Student: The target is a cystatin-B-like protein from *Boleophthalmus pectinirostris*, with the sequence MGASVTTPHEITPLQFADEEVKTMCYSVKGQVEQKTGQKYDTFEAKSFKTQDLDHGTSYFITVQVGANEHVDMYVIKELSGQLIVQGVQEFKEPQS
The binder is a 126-residue nanobody, and its starting sequence is DVQLVESGGGLVQAGGSLRVSCAASGRTSEIMVVGWFRQAPGKEREFVAAINLIFGRTYYADSVKGRFTISRDSAKNTVYLQMNSLKPEDTAVYYCAALYAGFVMRINDEDNYDYWGQGTQVTVSS

This is the structural model for those sequences.
Amino acid sequence: MGASVTTPHEITPLQFADEEVKTMCYSVKGQVEQKTGQKYDTFEAKSFKTQDLDHGTSYFITVQVGANEHVDMYVIKELSGQLIVQGVQEFKEPQS
Amino acid sequence: DVQLVESGGGLVQAGGSLRVSCAASGRTSEIMVVGWFRQAPGKEREFVAAINLIFGRTYYADSVKGRFTISRDSAKNTVYLQMNSLKPEDTAVYYCAALYAGFVMRINDEDNYDYWGQGTQVTVSS
């Protein structure tokens, strides 16, 4: 029986973090802290979206870093399984 | 790579409304954030608004909150800035800018944006 053809490059709807995404998030915490210069007492994946790439999968993860603080983390999981953190974006409203 | 073209600027009376547009072409699928900045004569360029295209989150400078609305039409690769209740102080050249994948800490920091449009003039008469 043929499998359904997935639509490449479509960004998925928002999903609650599962164990794979939570593990992924934990594994890159130190790398993120080094790049941001911040230490996070909490670093918990809450929700995510994905997008298939030719060379892996993009994960767009909303991470709780405090009681009312979240960041959006962008990670590429390469075909090898290697994780490359692309960046972290704060939710905070900018000062004008 | 990516080209951004602003449009919709013009002359409008104080209290009026105007919508400016930012049309993106080229490698648009990798754009994560579109921001609007403005520069009045003799002033530094300042942040106005931004939208995260992955999650749809919107951000506004305090000076424009409640008056300006940023939105997108993903089918047209276009981001809009609806400007209501315009004041003479809103007179400026409005620039759109795009942020690609990269390590980004602050959405209002113009140094984080990779591509810039040429700008569109908005003039608000008293």
Where on the target does it sit?

Tutor: Mostly on the strands. Residues are counted straight along each chain, not by an antibody scheme. In the starting model, F55 in the binder's CDR2 packs against the target's L14, K49, F60 and D72, while R57 pairs with D72 and Y59 reaches Q89 and F91. In CDR3, F103 lies against K35, T36, V85, G87 and V88. So the site mixes greasy patches with charged residues of both signs. Cystatins are best known as inhibitors of cysteine proteases. All the structures here, and every effect on binding, come from a structure prediction model's scoring of the interface, not from experiment.

Student: The first variant is V33A+F103E+D109Y. In the reference, V33 in CDR1 only grazes the target's Q89, F103 has the broad contact you described, and D109 in CDR3 touches nothing consistently. What happens?

Tutor: The combination is predicted to be advantageous, so it becomes the reference. E103 now forms a salt bridge with the target's K35 and a backbone-to-backbone hydrogen bond with V88. Y109 packs against K92, and A33 still only grazes Q89. The whole pose shifts too, which lets the binder's F47 reach F91. Opposite charges at E103 and K35 probably suit each other, but three mutations arrived together and none can claim the gain.

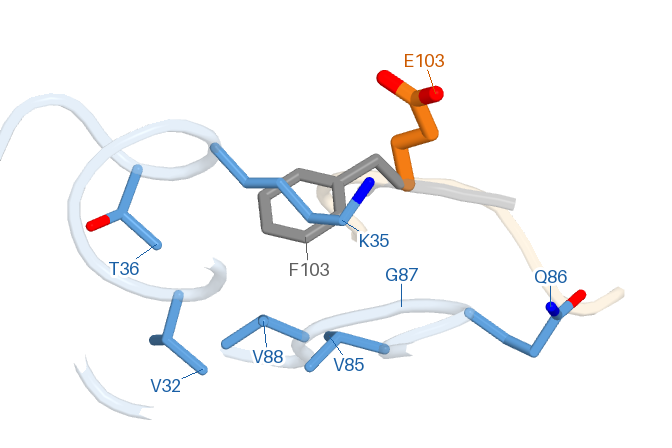
Close-up of F103E, with the old side chain in gray, the new one in orange and the target's residues, including K35, G87 and V88, in blue. These views use one predicted model apiece and draw its polar contacts as dashes; some don't hold up in repeat predictions, and the text doesn't count them.

Student: Next is R57H, in CDR2. R57 hydrogen-bonds to the target's T62 and has a salt bridge with D72. Does histidine do the same job?

Tutor: The calculation favors H57, and the mutation is carried forward. The new side chain packs against T62 and keeps a hydrogen bond to D72. Elsewhere, the binder's R106 gains a hydrogen bond to the backbone of T36. On paper a salt bridge has been given up, so the contacts alone don't explain why this is predicted to be better.

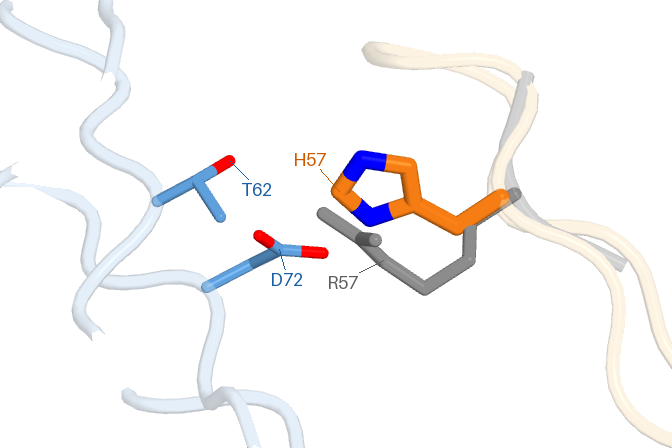
Close-up of R57H, with the target's T62 and D72.

Student: Then A101L in CDR3. In the current reference A101 has no lasting contact with the target. Does a larger side chain help there?

Tutor: Yes, L101 is predicted to improve binding, and it joins the reference. It packs against the target's Y74 and Q86, although R106 loses its hydrogen bond to the T36 backbone. A likely reason is size: leucine offers a greasy surface that alanine is too short to provide.

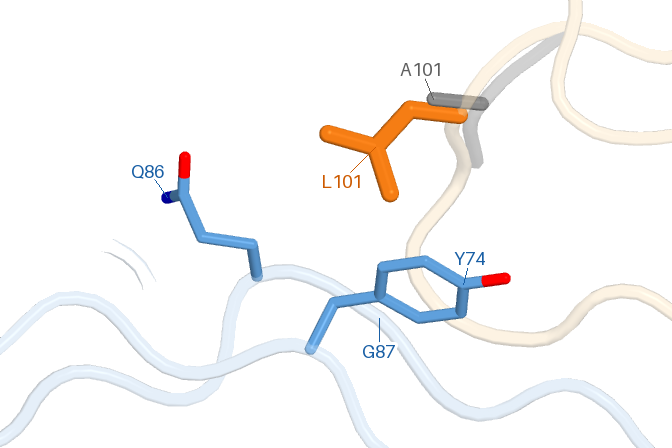
Close-up of A101L, with the target's Y74, Q86 and G87.

Student: N52 in CDR2 hydrogen-bonds to three target residues, D72, Y74 and Q89. What does N52H do?

Tutor: It is predicted to be severely damaging, so N52 stays. H52 keeps only the hydrogen bond to Y74. Histidine is also bulkier than asparagine, and may simply fit this spot less well.

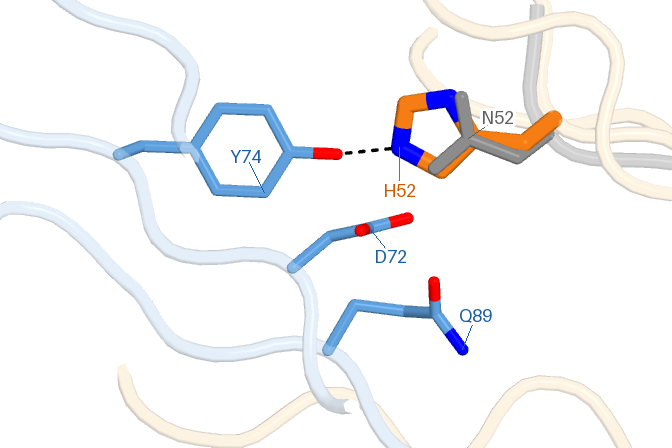
Close-up of N52H, with the target's D72, Y74 and Q89.

Student: Now a triple variant, Y59F+G102S+R106K. Y59 in CDR2 hydrogen-bonds to Q89 and packs against F91. In CDR3, G102 skims Q86, G87 and V88, and R106 has a salt bridge with E90.

Tutor: Taken together, these are tolerated: the prediction hardly moves, and the reference is unchanged. F59 keeps its packing against F91 but loses the hydrogen bond. S102 skims the same residues as before, and K106 packs against E90 and K92 without the salt bridge. Perhaps the retained aromatic ring and positive charge are enough, though small effects could also be cancelling out.

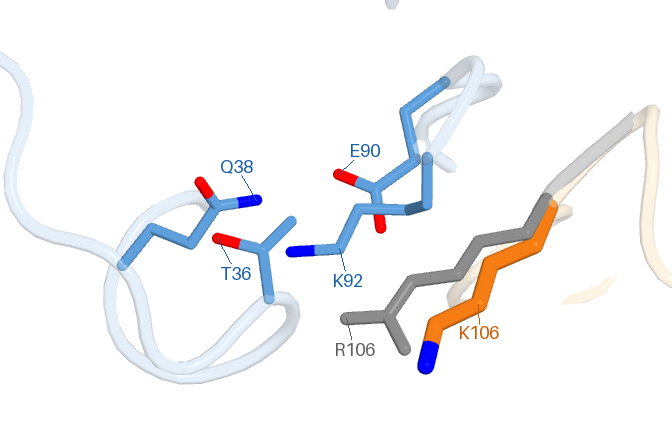
Close-up of R106K, with the target's T36, Q38, E90 and K92.

Student: Another triple is F55L+Y59W+N108D. F55 packs against L14, K49, F60, I61 and D72, and Y59 is as before. N108 in CDR3 packs against F91 and hydrogen-bonds to the backbone of K92.

Tutor: This one is disfavored by the calculation, and the reference stands. L55 holds on to K49, F60 and D72 but loses L14 and I61. W59 packs against Q89 and F91, while D108 is left just brushing K92. N52 also loses its hydrogen bond to D72. Contacts thin out in several places, so the blame can't be pinned on one mutation.

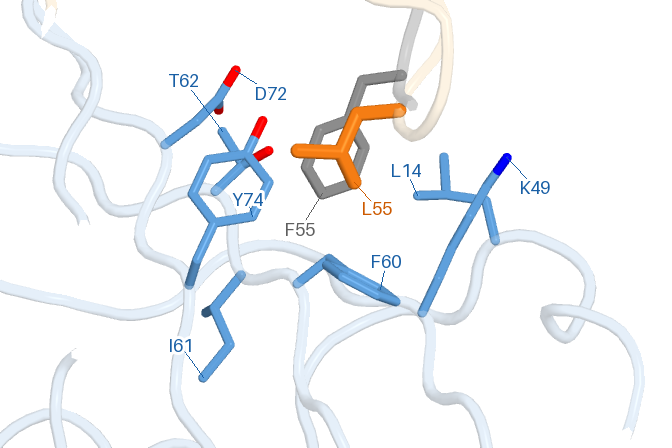
Close-up of F55L, with target residues including L14, F60, I61 and D72.

Student: So let's take position 108 alone. With N108T, is a small polar side chain a fair substitute for asparagine?

Tutor: Apparently not, since N108T is predicted to impair binding and is not kept. Yet T108 still packs against F91, adds P94, and keeps the hydrogen bond to the K92 backbone. The binder's F47 does move from F91 to P94, but the listed contacts don't really account for the loss.

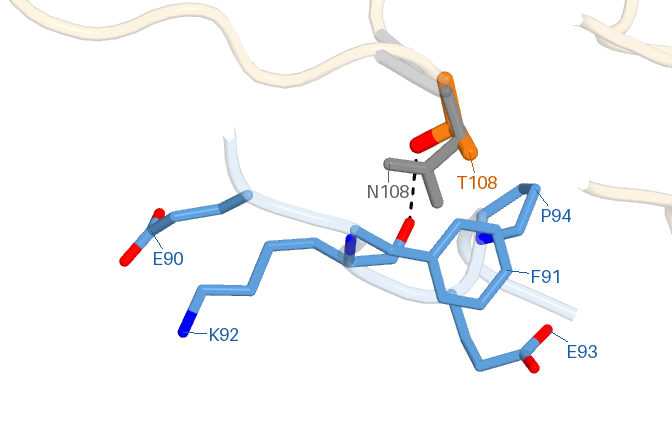
Close-up of N108T, with the target's E90, F91, K92, E93 and P94.

Student: What about M32I in CDR1, where M32 packs against the target's Y74?

Tutor: That mutation is tolerated, with no real change predicted, so the reference keeps M32. I32 packs against Y74 just as methionine does. Both are greasy and of similar size, which probably makes them interchangeable here.

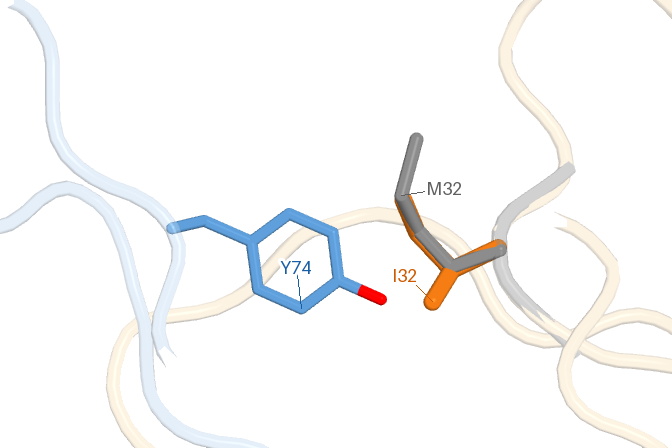
Close-up of M32I, with the target's Y74.

Student: Next is V104Y+N108M+Y109K, all in CDR3. V104 packs against K35 and T36, N108 contacts F91 and the K92 backbone, and Y109 packs against K92.

Tutor: As a set, they leave predicted binding about where it was, and the reference doesn't change. Y104 adds packing against E90 and hydrogen bonds to Q38 and E90. M108 packs against F91, K92 and P94. K109 has no lasting contact, perhaps because it carries the same charge as K92. Gains and losses may be offsetting each other.

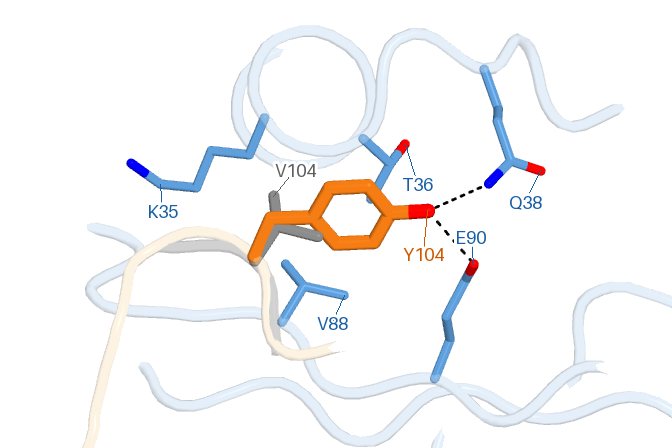
Close-up of V104Y, with the target's K35, T36, Q38, V88 and E90.

Student: Then N108M by itself should tell us more. Does methionine hold up without the other two?

Tutor: It doesn't: alone, N108M is predicted to be damaging, and N108 remains. M108 now finds no stable contact, F47 loses F91, and the neighboring I107 loses both its packing against F91 and its backbone hydrogen bond with E90. Methionine can't replace asparagine's polar contact with the K92 backbone, which may be part of the cost. In the triple variant, something in the other two mutations seems to have compensated.

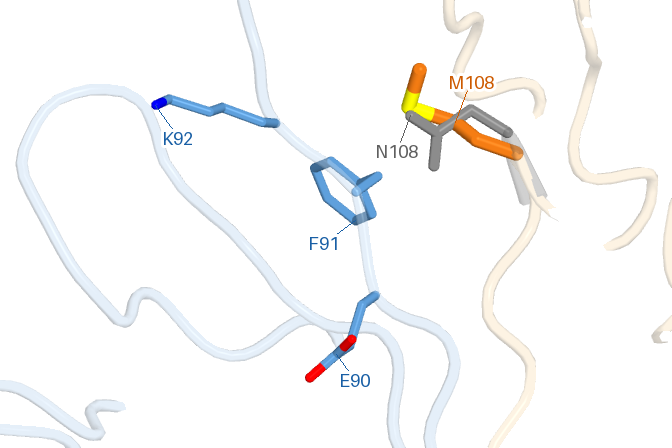
Close-up of N108M, with the target's E90, F91 and K92.

Student: M105 in CDR3 packs against Y74, G87, V88 and Q89, and its backbone hydrogen-bonds with V88 and E90. What if it becomes polar, as in M105N?

Tutor: The calculation disfavors M105N, so methionine stays. The backbone hydrogen bonds survive, but N105 packs only against Q89, and the binder's I54 loses Y74. The likely reason is that a short polar side chain gives up greasy packing.

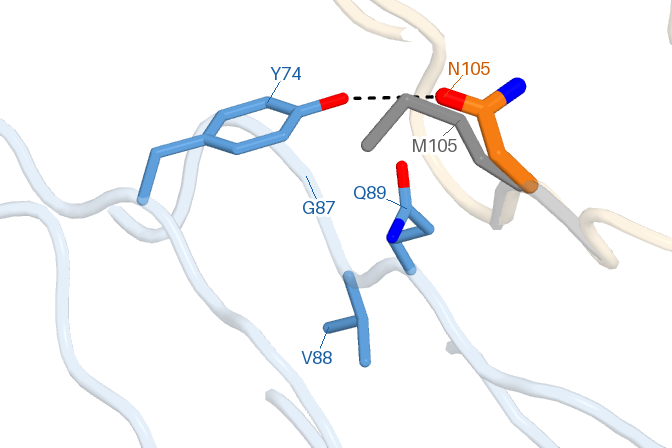
Close-up of M105N, with the target's Y74, G87, V88 and Q89.

Student: Back to position 59 for Y59V. Phenylalanine was accepted there within a set. Is any greasy side chain good enough?

Tutor: Valine isn't, going by the prediction: Y59V impairs binding, and the reference keeps Y59. V59 still packs against F91 but has no hydrogen bond to Q89. F47 loses F91, and I107 loses its backbone hydrogen bond with E90. Since F59 also lacked the Q89 bond, the aromatic ring may matter more than that bond does.

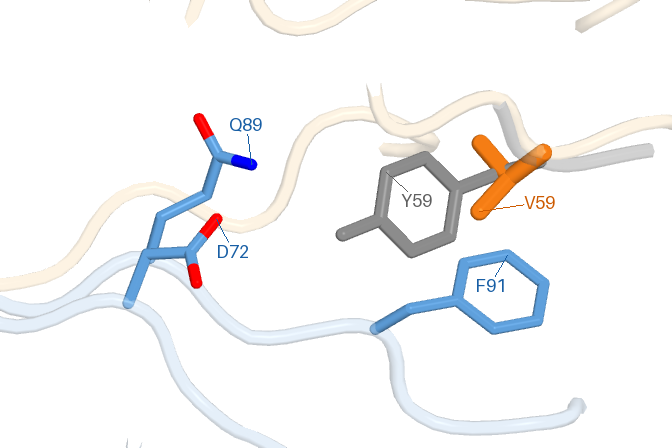
Close-up of Y59V, with the target's D72, Q89 and F91.

Student: Now Y59K+L101G+I107M. Y59 contacts Q89 and F91, L101 packs against Y74 and Q86, and I107 packs against Q89 and F91 while its backbone bonds with E90.

Tutor: The combination is predicted to be strongly damaging and is dropped. The model places the binder differently, and none of the three new residues keeps a lasting contact with the target. Losing greasy surface at 59 and 101 may contribute, but the variant doesn't separate the three.

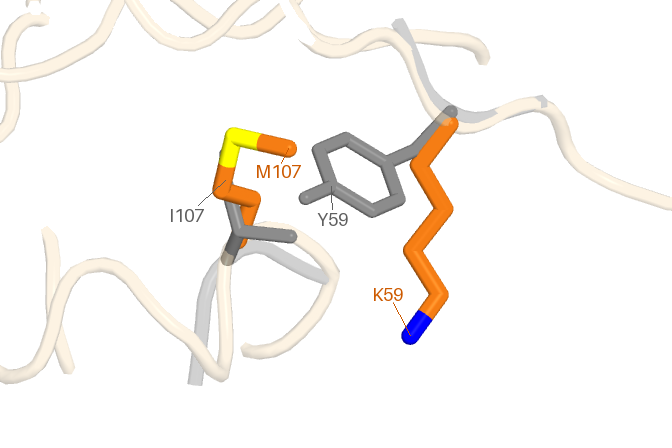
Close-up of I107M and Y59K, with the old binder laid onto the new pose and no target residues drawn.

Student: N52D puts a negative charge where N52 hydrogen-bonds to D72, Y74 and Q89. Isn't D72 negative too?

Tutor: It is, and D52 does sit near that like charge, with the three hydrogen bonds gone. Even so, N52D is tolerated, with predicted binding about level, and N52 stays in the reference. F55 gains packing against F48, and H57 gains contact with H70, which may compensate. Aspartate is also close to asparagine in size, unlike histidine.

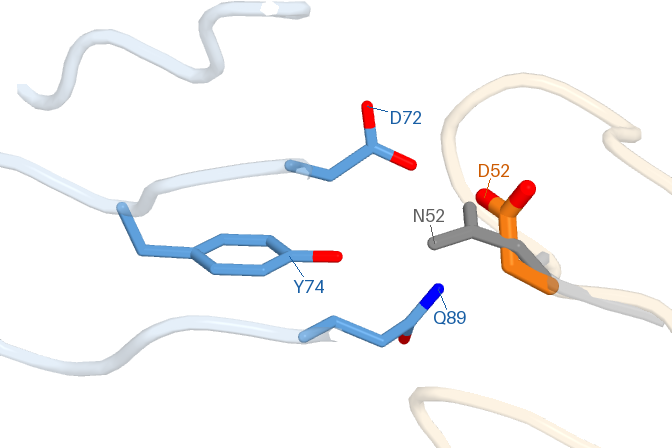
Close-up of N52D, with the target's D72, Y74 and Q89.

Student: Y109 packs against K92. Does Y109G, which removes the side chain, cost anything?

Tutor: Hardly anything, according to the model: the mutation is tolerated, and the reference is unchanged. G109 has no lasting contact with the target, so the packing against K92 seems to add little.

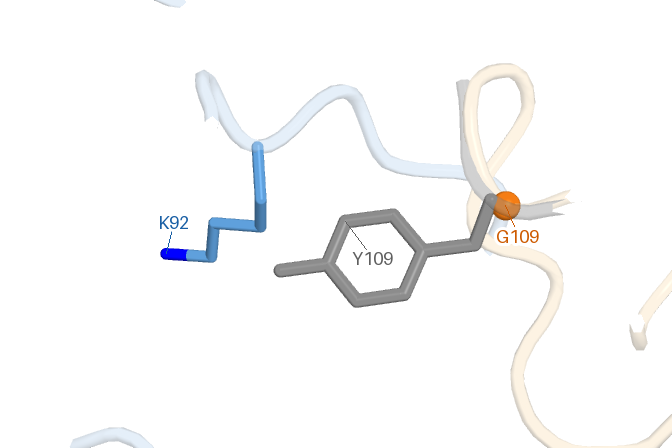
Close-up of Y109G, with the target's K92.

Student: F55 has that wide greasy contact with L14, K49, F60, I61 and D72. Surely F55Q is a drastic swap?

Tutor: Less than it looks, because it comes out about even, and F55 is retained. Q55 packs against F60 and D72, and hydrogen-bonds to T62 and to the backbone of F60. New polar contacts probably make up for the lost greasy ones.

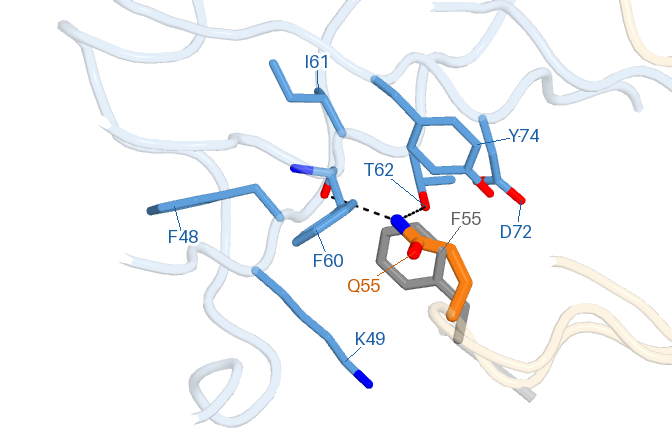
Close-up of F55Q, with target residues including F60, I61, T62 and D72.

Student: And F55P+L101Y+E103D? F55 and L101 make the contacts we've covered, and E103 pairs with K35 and bonds through its backbone with V88.

Tutor: This variant is predicted to be highly damaging, and the reference stays as it is. The model doesn't settle on a binding arrangement it trusts, so there are no new contacts to interpret. Proline's rigidity might disturb the loop, but the three changes can't be told apart.

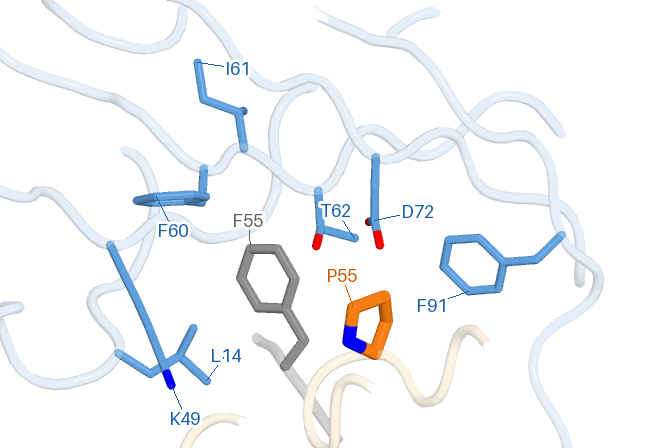
Close-up of F55P, with target residues including L14, F60, I61 and D72.

Student: Which design is the overall best, then?

Tutor: The reference as it stood after A101L, which carries V33A, F103E, D109Y, R57H and A101L. It is predicted to bind far better than the start, with a confidently modelled interface, though whether it really binds is unknown. Its sequence is DVQLVESGGGLVQAGGSLRVSCAASGRTSEIMAVGWFRQAPGKEREFVAAINLIFGHTYYADSVKGRFTISRDSAKNTVYLQMNSLKPEDTAVYYCAALYLGEVMRINYEDNYDYWGQGTQVTVSS

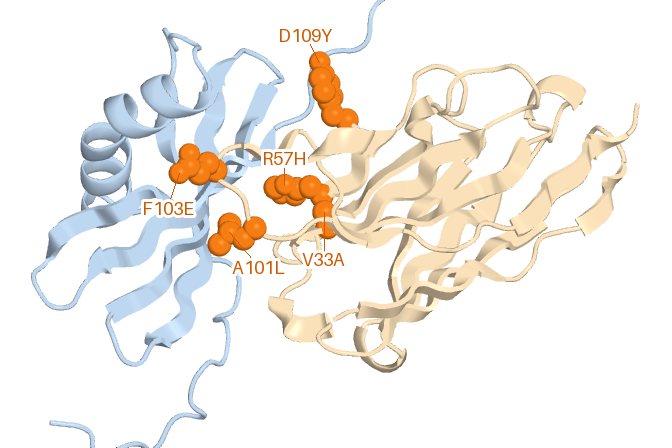
The whole final complex, with the target in pale blue, the binder in pale orange and the side chains that differ from the start as orange spheres.

Student: So what does this target want from a binder?

Tutor: The predictions favor greasy side chains along the strand face: leucine at 101 and methionine at 105, near Y74, Q86 and V88, and methionine or isoleucine at 32, against Y74. Position 59 does best with an aromatic residue facing F91. Tyrosine is the safe choice, phenylalanine passed only within a set, and valine is disfavored.

Around D72, the predictions favor histidine over arginine at 57. Position 52 accepts asparagine or aspartate but not the bulkier histidine. Asparagine is the one to keep at 108, beside F91 and K92, since threonine and methionine each did worse alone. An acidic residue at 103 suits K35, though it came in with two other mutations. R106 likewise faces E90, and lysine there was tolerated within a set.

There is freedom at 55, where phenylalanine and glutamine score alike, and at 109, where even glycine is accepted. What the predictions advise against is a polar residue at 105 or the loss of the ring at 59. Glycine at 101 and proline at 55 appeared only in failing combinations, so they are suspects, not proven faults.